Student: What is the target, and where is the site?

Tutor: It is a PilZ domain-containing protein from Erythrobacteraceae, possibly just one domain of it. The site spans strands, neighboring loops and a helix near the C-terminus. Every structure and binding effect we discuss is a computed prediction, not a measurement.

Student: Here is the target sequence: MQTRTTNRQGSDIVLNCRAPVQPAQAILCDISETGCRIELFDGHVDKGATIFFEIDERNEIAGQIVWVRGNEAGVKFMHKLGGAVRRALEL

And here is the starting antibody Fv, numbered sequentially along each chain: VH: QVQLVQSGAEVRKPGASTKVSCKASGYTFTSYYMHWVRQAPGQGLEWMGIIIPKVSHTTYAQKLQGRVTMTRDTSTSTVYMELSSLRSEDTAVYYCARGNDGPTPSNFYIDYWGQGTLVTVSS VL: QSVLTQPSSVSGTPGQRVTISCSGSSSNLGGYRYNWYQQLPGTAPKLLIYGDGSRPSGVPDRFSGSKSGTSASLAISGLQSEDEADYYCAASRLVRLRVVFGGGTKLTVL

Backbone model:
Amino acid sequence: MQTRTTNRQGSDIVLNCRAPVQPAQAILCDISETGCRIELFDGHVDKGATIFFEIDERNEIAGQIVWVRGNEAGVKFMHKLGGAVRRALEL
Amino acid sequence: QVQLVQSGAEVRKPGASTKVSCKASGYTFTSYYMHWVRQAPGQGLEWMGIIIPKVSHTTYAQKLQGRVTMTRDTSTSTVYMELSSLRSEDTAVYYCARGNDGPTPSNFYIDYWGQGTLVTVSS
Amino acid sequence: QSVLTQPSSVSGTPGQRVTISCSGSSSNLGGYRYNWYQQLPGTAPKLLIYGDGSRPSGVPDRFSGSKSGTSASLAISGLQSEDEADYYCAASRLVRLRVVFGGGTKLTVL
């Protein structure tokens, strides 16, 4: 049995998002230039759905849901994350 | 009448751990964020981290990463903060404090504070 | 890491207007909101101003907040002896779950 630290820090990036059916909030985890894993507060998303994450007045991230597991989902970004978005997220 | 009632004062030796509780009432517990903030004697406020009770998600101040753990029990509307490997500089009043309701996390403010819990670390 | 700088103390006499500054270091555009907290001696802090300038219910309108760039200011008009307290600015990012407190300002009413 592997011992893990008792103190895990989750992602501190929480964004408003909208999907075709219901707006929500999501925690964006494991962010790369091409995708991320999300944890939804409320609602659900379907595999294949388009999702948008709001950054600020001028920037958002568009992605497609590629898997779903409970309140978690995998997201493939429609485009590689640009410099403005990476700076806004402090990536 | 939002209330945050914290556990009582503690005295600990260096190297020990402390676990402070904060019982919330007067609002929907899982609809709001909970911060922990500490204040050493004669010093300013220091943000320690946040828990999102609805999903049990935590983010900690980098300085405390690896020593702090925040948990909650939705059945009792209680949050907990545990700080391990205590040092004398951890002597402080520890506050739980309620933050914004979801779904608007982009403007974080703290609107209600617990009464504070003094933790004294002395040899 | 951002640091919020406040004067260590300010003073005024009853009826005066005083201001408390809060200066952040240069950082990325548009990402901060500033809040202000009042801490009376021996008590927990209390929210005074949020969202750069909004007052919660119960806070008198003689307290006002403003923001310019990475700096914020708290103004107290009609100063009263019960305003003697420590005042903290705090900044939060729009997209990151982090709060930074200023060092605090002790207000003395003479």
């Amino acid at each position: 049995m592997q011992t893990r630290t008792t103190n895990r820090q989750g992602s501190d990036i929480v964004l408003n998002c909208r999907a075709p059916v219901q707006p929500a909030q999501a925690i964006l985890c494991d962010i790369s230039e091409t995708g991320c894993r999300i944890e939804l507060f409320d609602g659900h998303v379907d595999k294949g759905a388009t999702i948008f994450f709001e950054i600020d007045e001028r920037n958002e991230i568009a992605g497609q849901i590629v898997w779903v597991r409970g309140n978690e989902a995998g997201v493939k970004f429609m485009h590689k994350l640009g410099g403005a978005v990476r700076r806004a997220l402090e990536l | 009448q939002v209330q945050l009632v914290q556990s009582g004062a503690e005295v600990r030796k260096p190297g020990a751990s402390t676990k402070v509780s904060c019982k919330a009432s007067g609002y929907t517990f899982t609809s709001y964020y909970m911060h922990w903030v500490r204040q050493a004697p004669g010093q300013g406020l220091e943000w320690m981290g946040i828990i999102i009770p609805k999903v049990s998600h935590t983010t900690y101040a980098q300085k405390l990463q690896g020593r702090v753990t925040m948990t909650r029990d939705t059945s009792t509307s209680t949050v907990y903060m545990e700080l391990s490997s205590l040092r004398s500089e951890d002597t402080a009043v520890y506050y739980c404090a309620r933050g914004n309701d979801g779904p608007t996390p982009s403007n974080f403010y703290i609107d209600y504070w617990g009464q504070g819990t003094l933790v004294t670390v002395s040899s | 890491q951002s640091v919020l700088t406040q004067p260590s103390s300010v003073s005024g006499t009853p009826g005066q207007r005083v201001t408390i500054s809060c200066s952040g270091s240069s950082s990325n555009l548009g990402g901060y909101r500033y809040n202000w907290y009042q801490q009376l001696p021996g008590t927990a802090p209390k929210l005074l101003i949020y969202g750069d300038g909004s007052r919660p219910s119960g806070v008198p309108d003689r307290f006002s907040g403003s923001k310019s760039g990475t700096s914020a200011s708290l103004a107290i008009s009609g100063l009263q002896s019960e305003d003697e307290a420590d005042y903290y600015c705090a900044a939060s990012r729009l997209v990151r779950l982090r709060v930074v407190f200023g060092g605090g300002t002790k207000l003395t009413v003479l």

How do they meet?

Tutor: In the model, heavy CDR-H2 lies along target Gln9 to Asp12 and reaches Phe41 and Asp42. Light CDR-L3 touches target Leu15 and Ile55, and its arginines pair with target Asp12 and Glu90.

Student: Are light G31F and L94H together enhancing, neutral or detrimental?

Tutor: Enhancing, the prediction says. Neither old residue has a steady contact. Light Phe31, in CDR-L1, now rests against Arg87 and Ala88 of the target helix, while light His94, in CDR-L3, hydrogen-bonds to the target Ile55 backbone. Light Tyr32 gains a hydrogen bond to target Glu90 as light Arg96 loses its salt bridge there. Covering the helix with a ring plausibly helps, though either mutation could be responsible. This becomes the parent sequence.

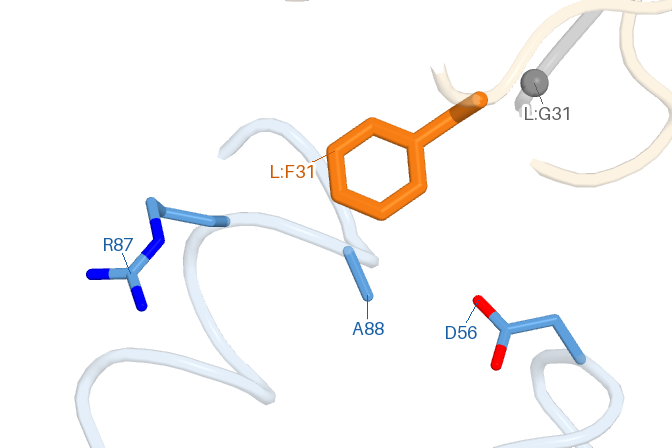
Light G31F near target Asp56, Arg87 and Ala88, with the old side chain gray, the new one orange and target residues blue. In every panel, a dashed line is a polar contact in that particular model; a bond that most other predictions lack is treated as absent in the text.

Student: Do heavy T104H and P105A improve complementarity?

Tutor: Yes, predicted binding improves. Neither CDR-H3 position holds a steady contact in the parent, and afterward heavy His104 only grazes target Asn16. Light Asn28 gains contact with target Glu90, while light Val95 loses target Leu89. Removing a proline may let the loop settle differently, but the contacts don't explain the gain. Both mutations join the parent sequence.

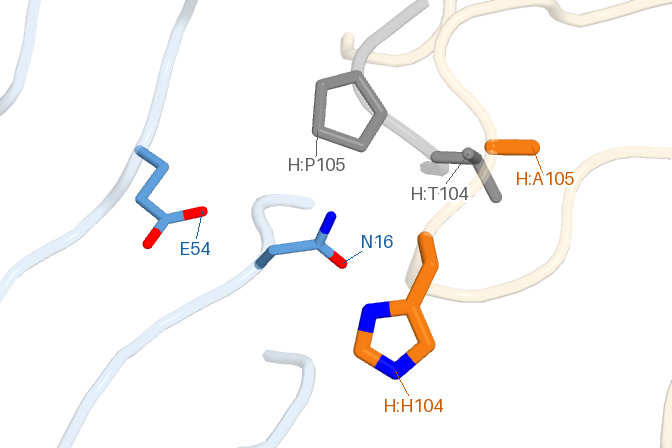
Heavy T104H and P105A with target Asn16 and Glu54.

Student: Is binding preserved, improved or reduced by heavy A105Y with N107D?

Tutor: Greatly reduced, in the model. Heavy Tyr105 reaches target Glu54, Ile55 and Asp56, which alanine does not, while heavy 107 stays out of contact. The pose shifts, and heavy His57 and Thr59 lose their hydrogen bonds to the target Ser11 backbone. The parent stays.

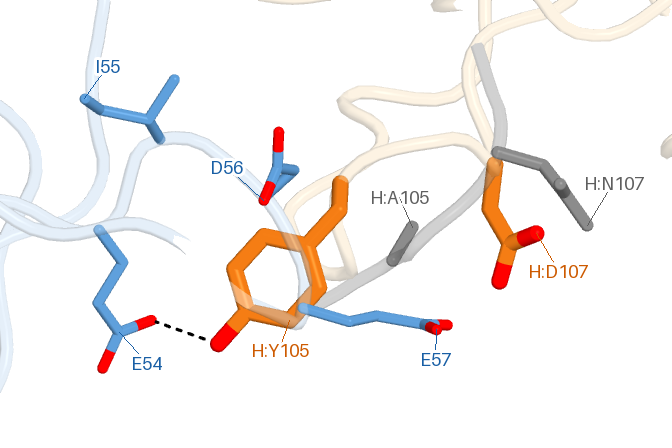
Heavy A105Y and N107D with target Glu54 to Glu57, the old binder laid onto the new pose.

Student: Is the effect of heavy A105Y with light N28K positive, negative or null?

Tutor: Negative for predicted affinity. Heavy Tyr105 meets target Asp56 and Glu57. Light Lys28 turns asparagine's contact with target Glu90 into a salt bridge, but light Arg98 loses its own, so the charge pair merely changes hands. Heavy Thr59 again lets go of target Ser11.

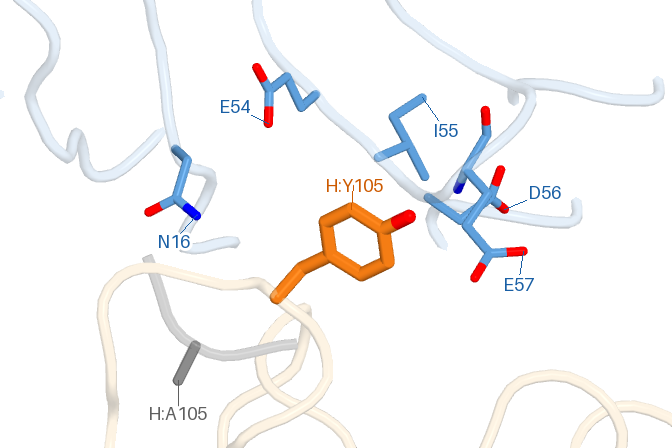
Heavy A105Y with target Asn16 and Glu54 to Glu57, the old binder laid onto the new pose.

Student: How would you classify heavy A105Y with light Y34F?

Tutor: As detrimental to computed affinity. Light 34, in CDR-L1, has no steady contact with or without its hydroxyl. Heavy Tyr105 lies against target Glu54, Asp56 and Glu57, while hydrogen bonds disappear between heavy Thr59 and target Ser11, and between light Val95 and target Val14.

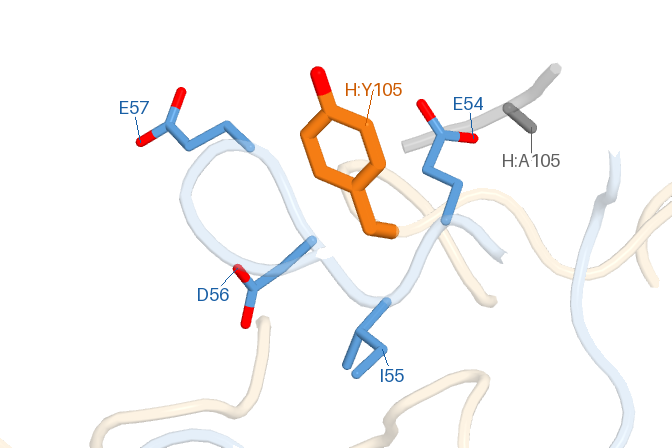
Heavy A105Y with target Glu54 to Glu57, the old binder laid onto the new pose.

Student: Does heavy A105Y with light S54K give a better fit?

Tutor: No, modelled binding worsens. Light 54, in CDR-L2, stays clear of the target as either residue. Heavy Tyr105 touches target Asp56 and Glu57, and the same two hydrogen bonds vanish. Perhaps accommodating the ring pulls other loops out of place.

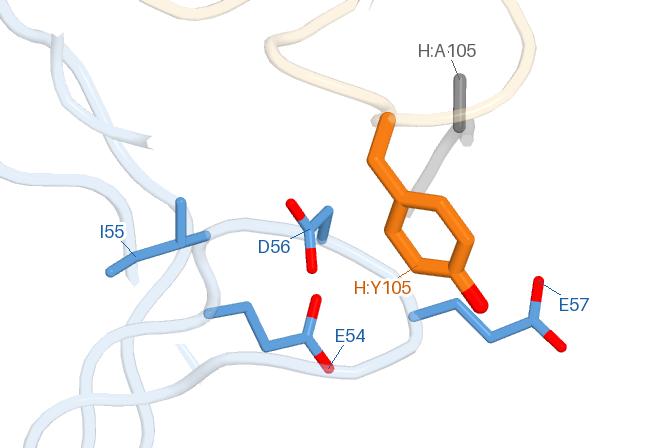
Heavy A105Y beside target Glu54 to Glu57, the old binder laid onto the new pose.

Student: What happens to binding with heavy D101M and light V95T?

Tutor: It is predicted to fall sharply. Heavy Met101 gives CDR-H3 a new contact with target Phe41. Light Thr95 keeps valine's backbone bond to target Val14 and its contact with Leu15, but loses Ile55. The pose shifts, and both heavy-chain bonds to target Ser11 go. Threonine puts a hydroxyl in place of a methyl, which probably suits these hydrophobic neighbors poorly.

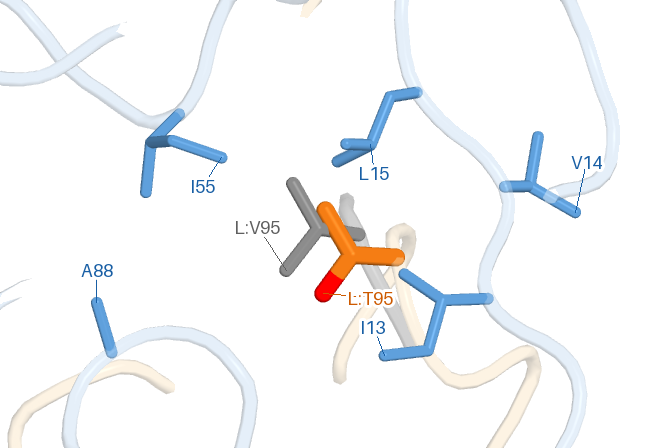
Light V95T with target Ile13, Val14, Leu15, Ile55 and Ala88.

Student: Is heavy N100Y with light N28K positive, negative or null?

Tutor: Negative, by prediction. Heavy 100, in CDR-H3, makes no steady contact either way. Light Lys28 touches target Glu90 as asparagine does, this time without a salt bridge. Light Arg98 again loses its bridge to that glutamate, so lysine may be competing with it. Light Leu97 also loses its backbone bond to target Asp12.

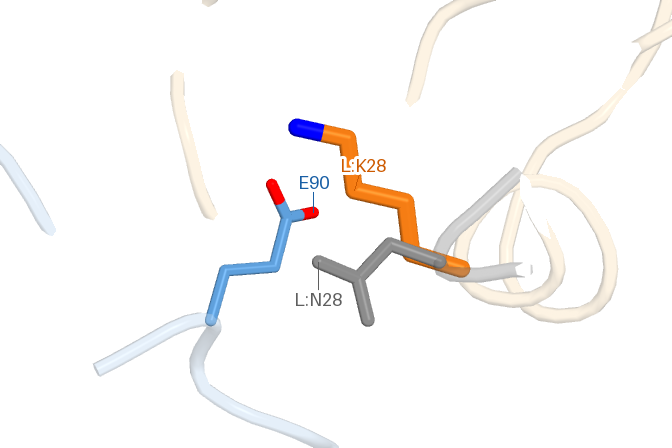
Light N28K with target Glu90.

Student: Do heavy P103D and light Y32F enhance affinity, harm it or neither?

Tutor: They are expected to harm it. In the parent, heavy Pro103 rests on target Gln25 and its backbone bonds to target Asn16; aspartate only brushes Asn16. Light Phe32 still touches target Glu90 but lacks the hydroxyl to hydrogen-bond with it. Either loss could matter.

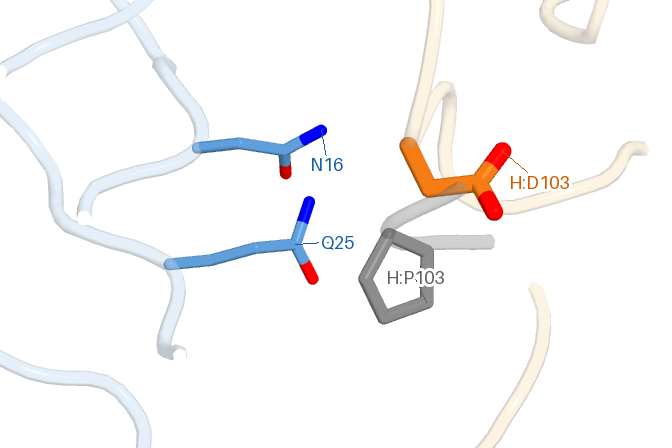
Heavy P103D with target Asn16 and Gln25.

Student: Does complementarity improve with heavy A105Y and F108Y?

Tutor: No, computed binding worsens. Heavy 108 stays out of contact, and heavy Tyr105 reaches target Ile55, Asp56 and Glu57. Nothing obvious is lost, so the contacts leave this unexplained. Still, tyrosine at heavy 105 has accompanied a decline with five different partners, which suggests it fits poorly.

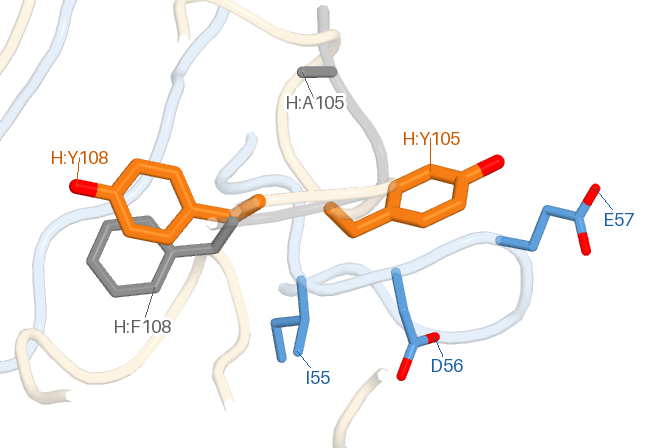
Heavy A105Y and F108Y with target Ile55, Asp56 and Glu57, the old binder laid onto the new pose.

Student: Is binding preserved, improved or reduced after heavy N100Y and light V95T?

Tutor: Much reduced, according to the model. Heavy Tyr100 again finds no partner. Light Thr95 keeps the backbone bond to target Val14 but loses both Leu15 and Ile55, and both heavy-chain bonds to target Ser11 disappear. Heavy N100Y does less damage alongside light N28K, which casts suspicion on the threonine.

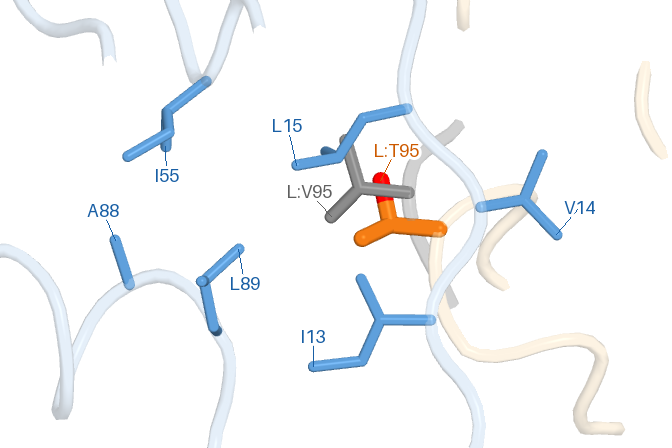
Light V95T with target Ile13, Val14, Leu15, Ile55, Ala88 and Leu89.

Student: Which way do light Y32E and V95T move affinity?

Tutor: The predicted effect is strongly negative. Light Glu32 replaces a hydrogen bond to target Glu90 with a like charge, which should repel it. Light Thr95 touches target Leu15 and Leu89 and bonds to the Ala88 backbone, but gives up Ile55 and the Val14 bond. Light Phe31 also slips off target Arg87.

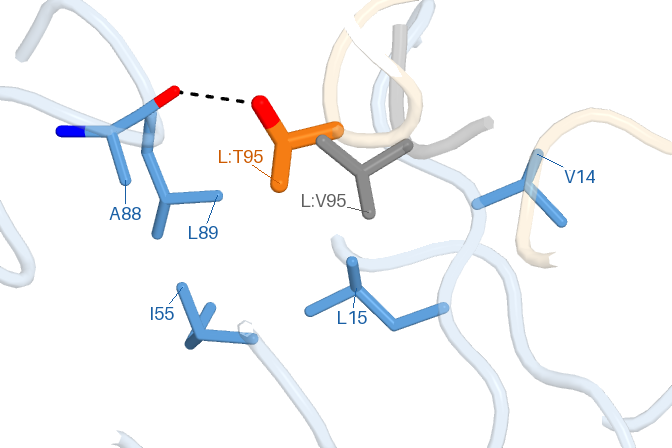
Light V95T with target Val14, Leu15, Ile55, Ala88 and Leu89.

Student: How do you classify light P56A with V99W?

Tutor: Highly detrimental, as computed. Neither light 56 in CDR-L2 nor light 99 in CDR-L3 contacts the target steadily, before or after. Yet light Val95 loses its bond to target Val14, and heavy Thr59 its bond to target Ser11. The cause is presumably indirect, perhaps tryptophan distorting CDR-L3.

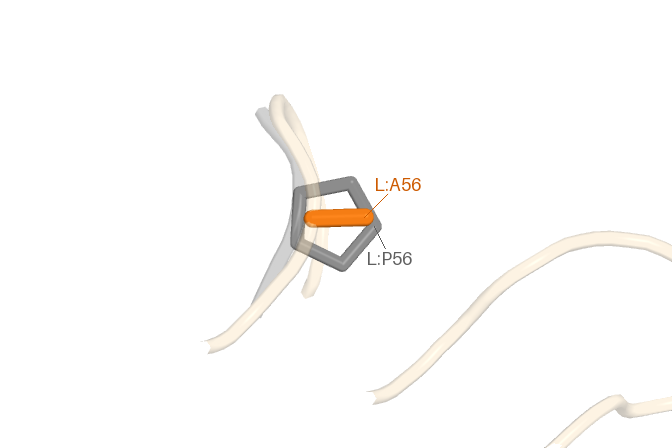
Light P56A, with no target residue close enough to be drawn.

Student: Do heavy V55W and light F31V improve the fit?

Tutor: No, predicted binding worsens greatly. Heavy Trp55, in CDR-H2, touches target Phe41 just as valine does, adding bulk but no new partner. Light Val31 loses phenylalanine's contacts with target Arg87 and Ala88, probably because it is too short to reach the helix.

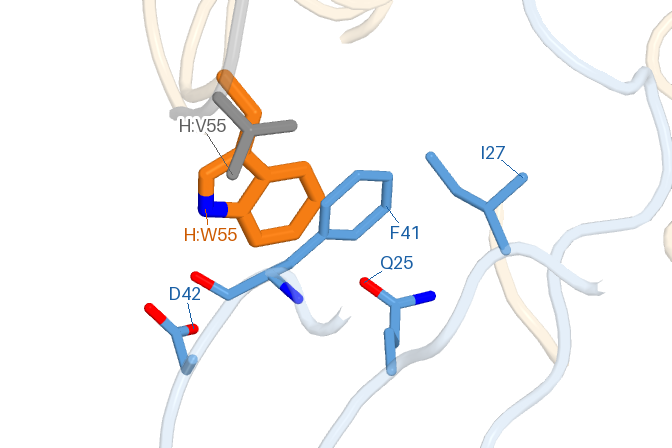
Heavy V55W with target Gln25, Ile27, Phe41 and Asp42.

Student: Is binding preserved, improved or reduced with light H94L and V95P?

Tutor: Markedly reduced, in the prediction. Light His94 only skims target Val14 in the parent, and the restored leucine skims Val14, Asn16 and Gln25. Light Pro95 retains the target Val14 bond and Leu15 contact but trades Ile55 for Leu89. Every replacement of light Val95 so far loses target Ile55, hinting that valine's shape matters along with its hydrophobicity.

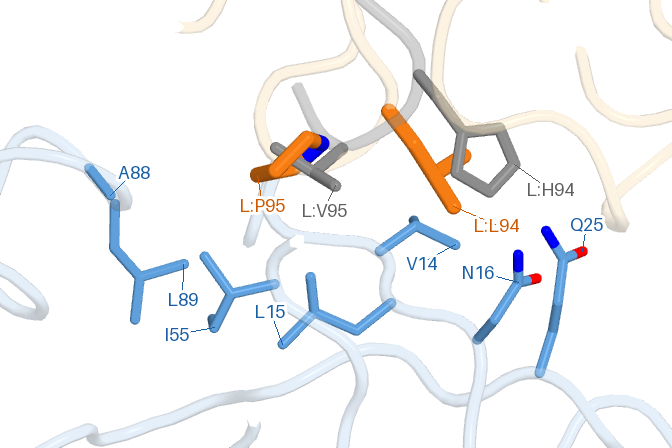
Light V95P and H94L with target Val14, Leu15, Asn16, Gln25, Ile55, Ala88 and Leu89.

Student: Is heavy V55W with T59S positive, negative or null?

Tutor: Strongly negative for modelled affinity. Heavy Trp55 keeps contact with target Phe41, but heavy Ile52 loses it, possibly crowded out. Heavy Ser59 still touches target Asp12 yet drops the bond to the Ser11 backbone. Threonine's methyl may help aim its hydroxyl.

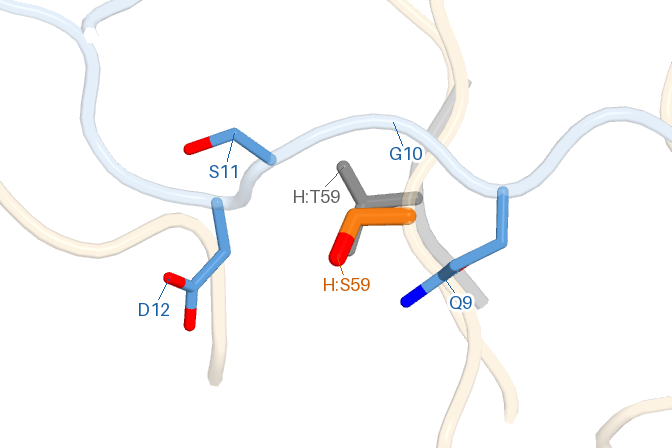
Heavy T59S with target Gln9, Gly10, Ser11 and Asp12.

Student: Are light N28L and R98F enhancing, neutral or detrimental?

Tutor: Very detrimental, the model says. Light Leu28 touches target Glu90 as asparagine does. Light Arg98 forms salt bridges with both target Asp12 and Glu90, whereas phenylalanine makes no steady contact. Losing a positive charge between two acids is the likelier cause, and both heavy-chain bonds to target Ser11 go too.

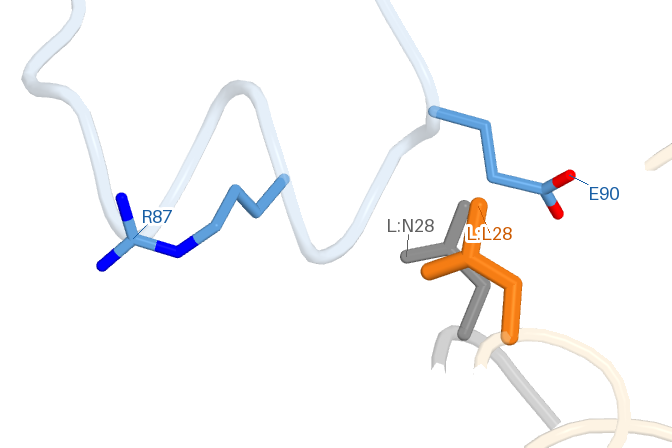
Light N28L with target Arg87 and Glu90.

Student: Do heavy Y33I and I52V improve complementarity?

Tutor: No, expected binding is far worse. Heavy Tyr33, in CDR-H1, lightly touches target Val14, Gln25 and Phe41, and isoleucine holds none of them. Heavy Val52 still meets target Phe41, with one carbon fewer. The smaller pair may leave this patch underfilled, though the contact changes are modest for such a drop.

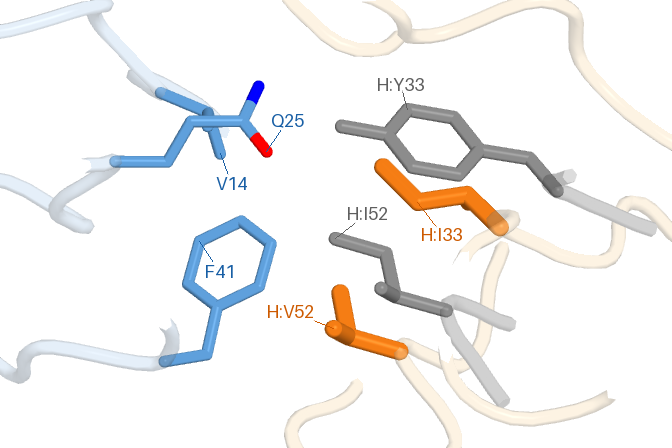
Heavy I52V and Y33I with target Val14, Gln25 and Phe41.

Student: Which design comes out best overall?

Tutor: The parent carrying light G31F and L94H with heavy T104H and P105A. It is predicted to bind far better than the start, with moderate confidence in the modelled interface.

Its sequence is: VH: QVQLVQSGAEVRKPGASTKVSCKASGYTFTSYYMHWVRQAPGQGLEWMGIIIPKVSHTTYAQKLQGRVTMTRDTSTSTVYMELSSLRSEDTAVYYCARGNDGPHASNFYIDYWGQGTLVTVSS VL: QSVLTQPSSVSGTPGQRVTISCSGSSSNLGFYRYNWYQQLPGTAPKLLIYGDGSRPSGVPDRFSGSKSGTSASLAISGLQSEDEADYYCAASRHVRLRVVFGGGTKLTVL

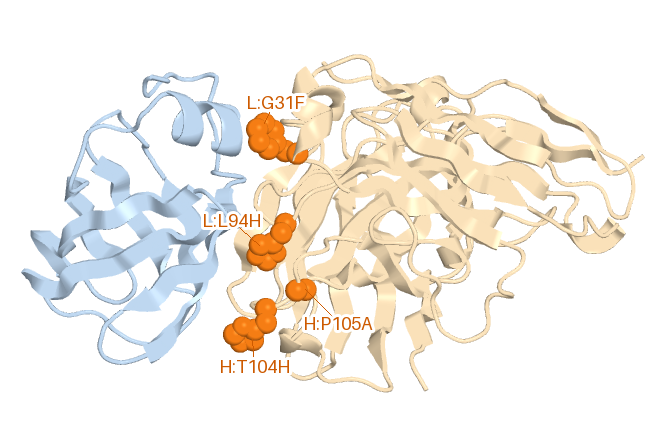
The whole final complex, with the target pale blue, the binder pale orange and side chains that differ from the start as orange spheres.

Student: So what does this target want from a binder?

Tutor: Mutations come in pairs here, so single-position preferences are inferences. The predictions favor a light CDR-L3 that makes backbone bonds to target Asp12 and Val14 through light Leu97 and Val95, with that valine against target Leu15 and Ile55. They favor arginines at light 93, 96 and 98 for the acidic target Asp12 and Glu90, a tyrosine hydroxyl at light 32 for Glu90, and an aromatic ring at light 31 over the target helix.

On the heavy chain, they favor His57 and Thr59 bonding to the target Ser11 backbone, Lys54 pairing with target Asp42, medium-sized hydrophobic residues at 52 and 55 against target Phe41, and keeping Tyr33 and Pro103.

They argue against bulky rings at heavy 55, heavy 105 or light 99, threonine or proline at light 95, lysine at light 28, and an acid facing target Glu90. New contacts rarely look worthwhile when existing hydrogen bonds or salt bridges are lost in exchange.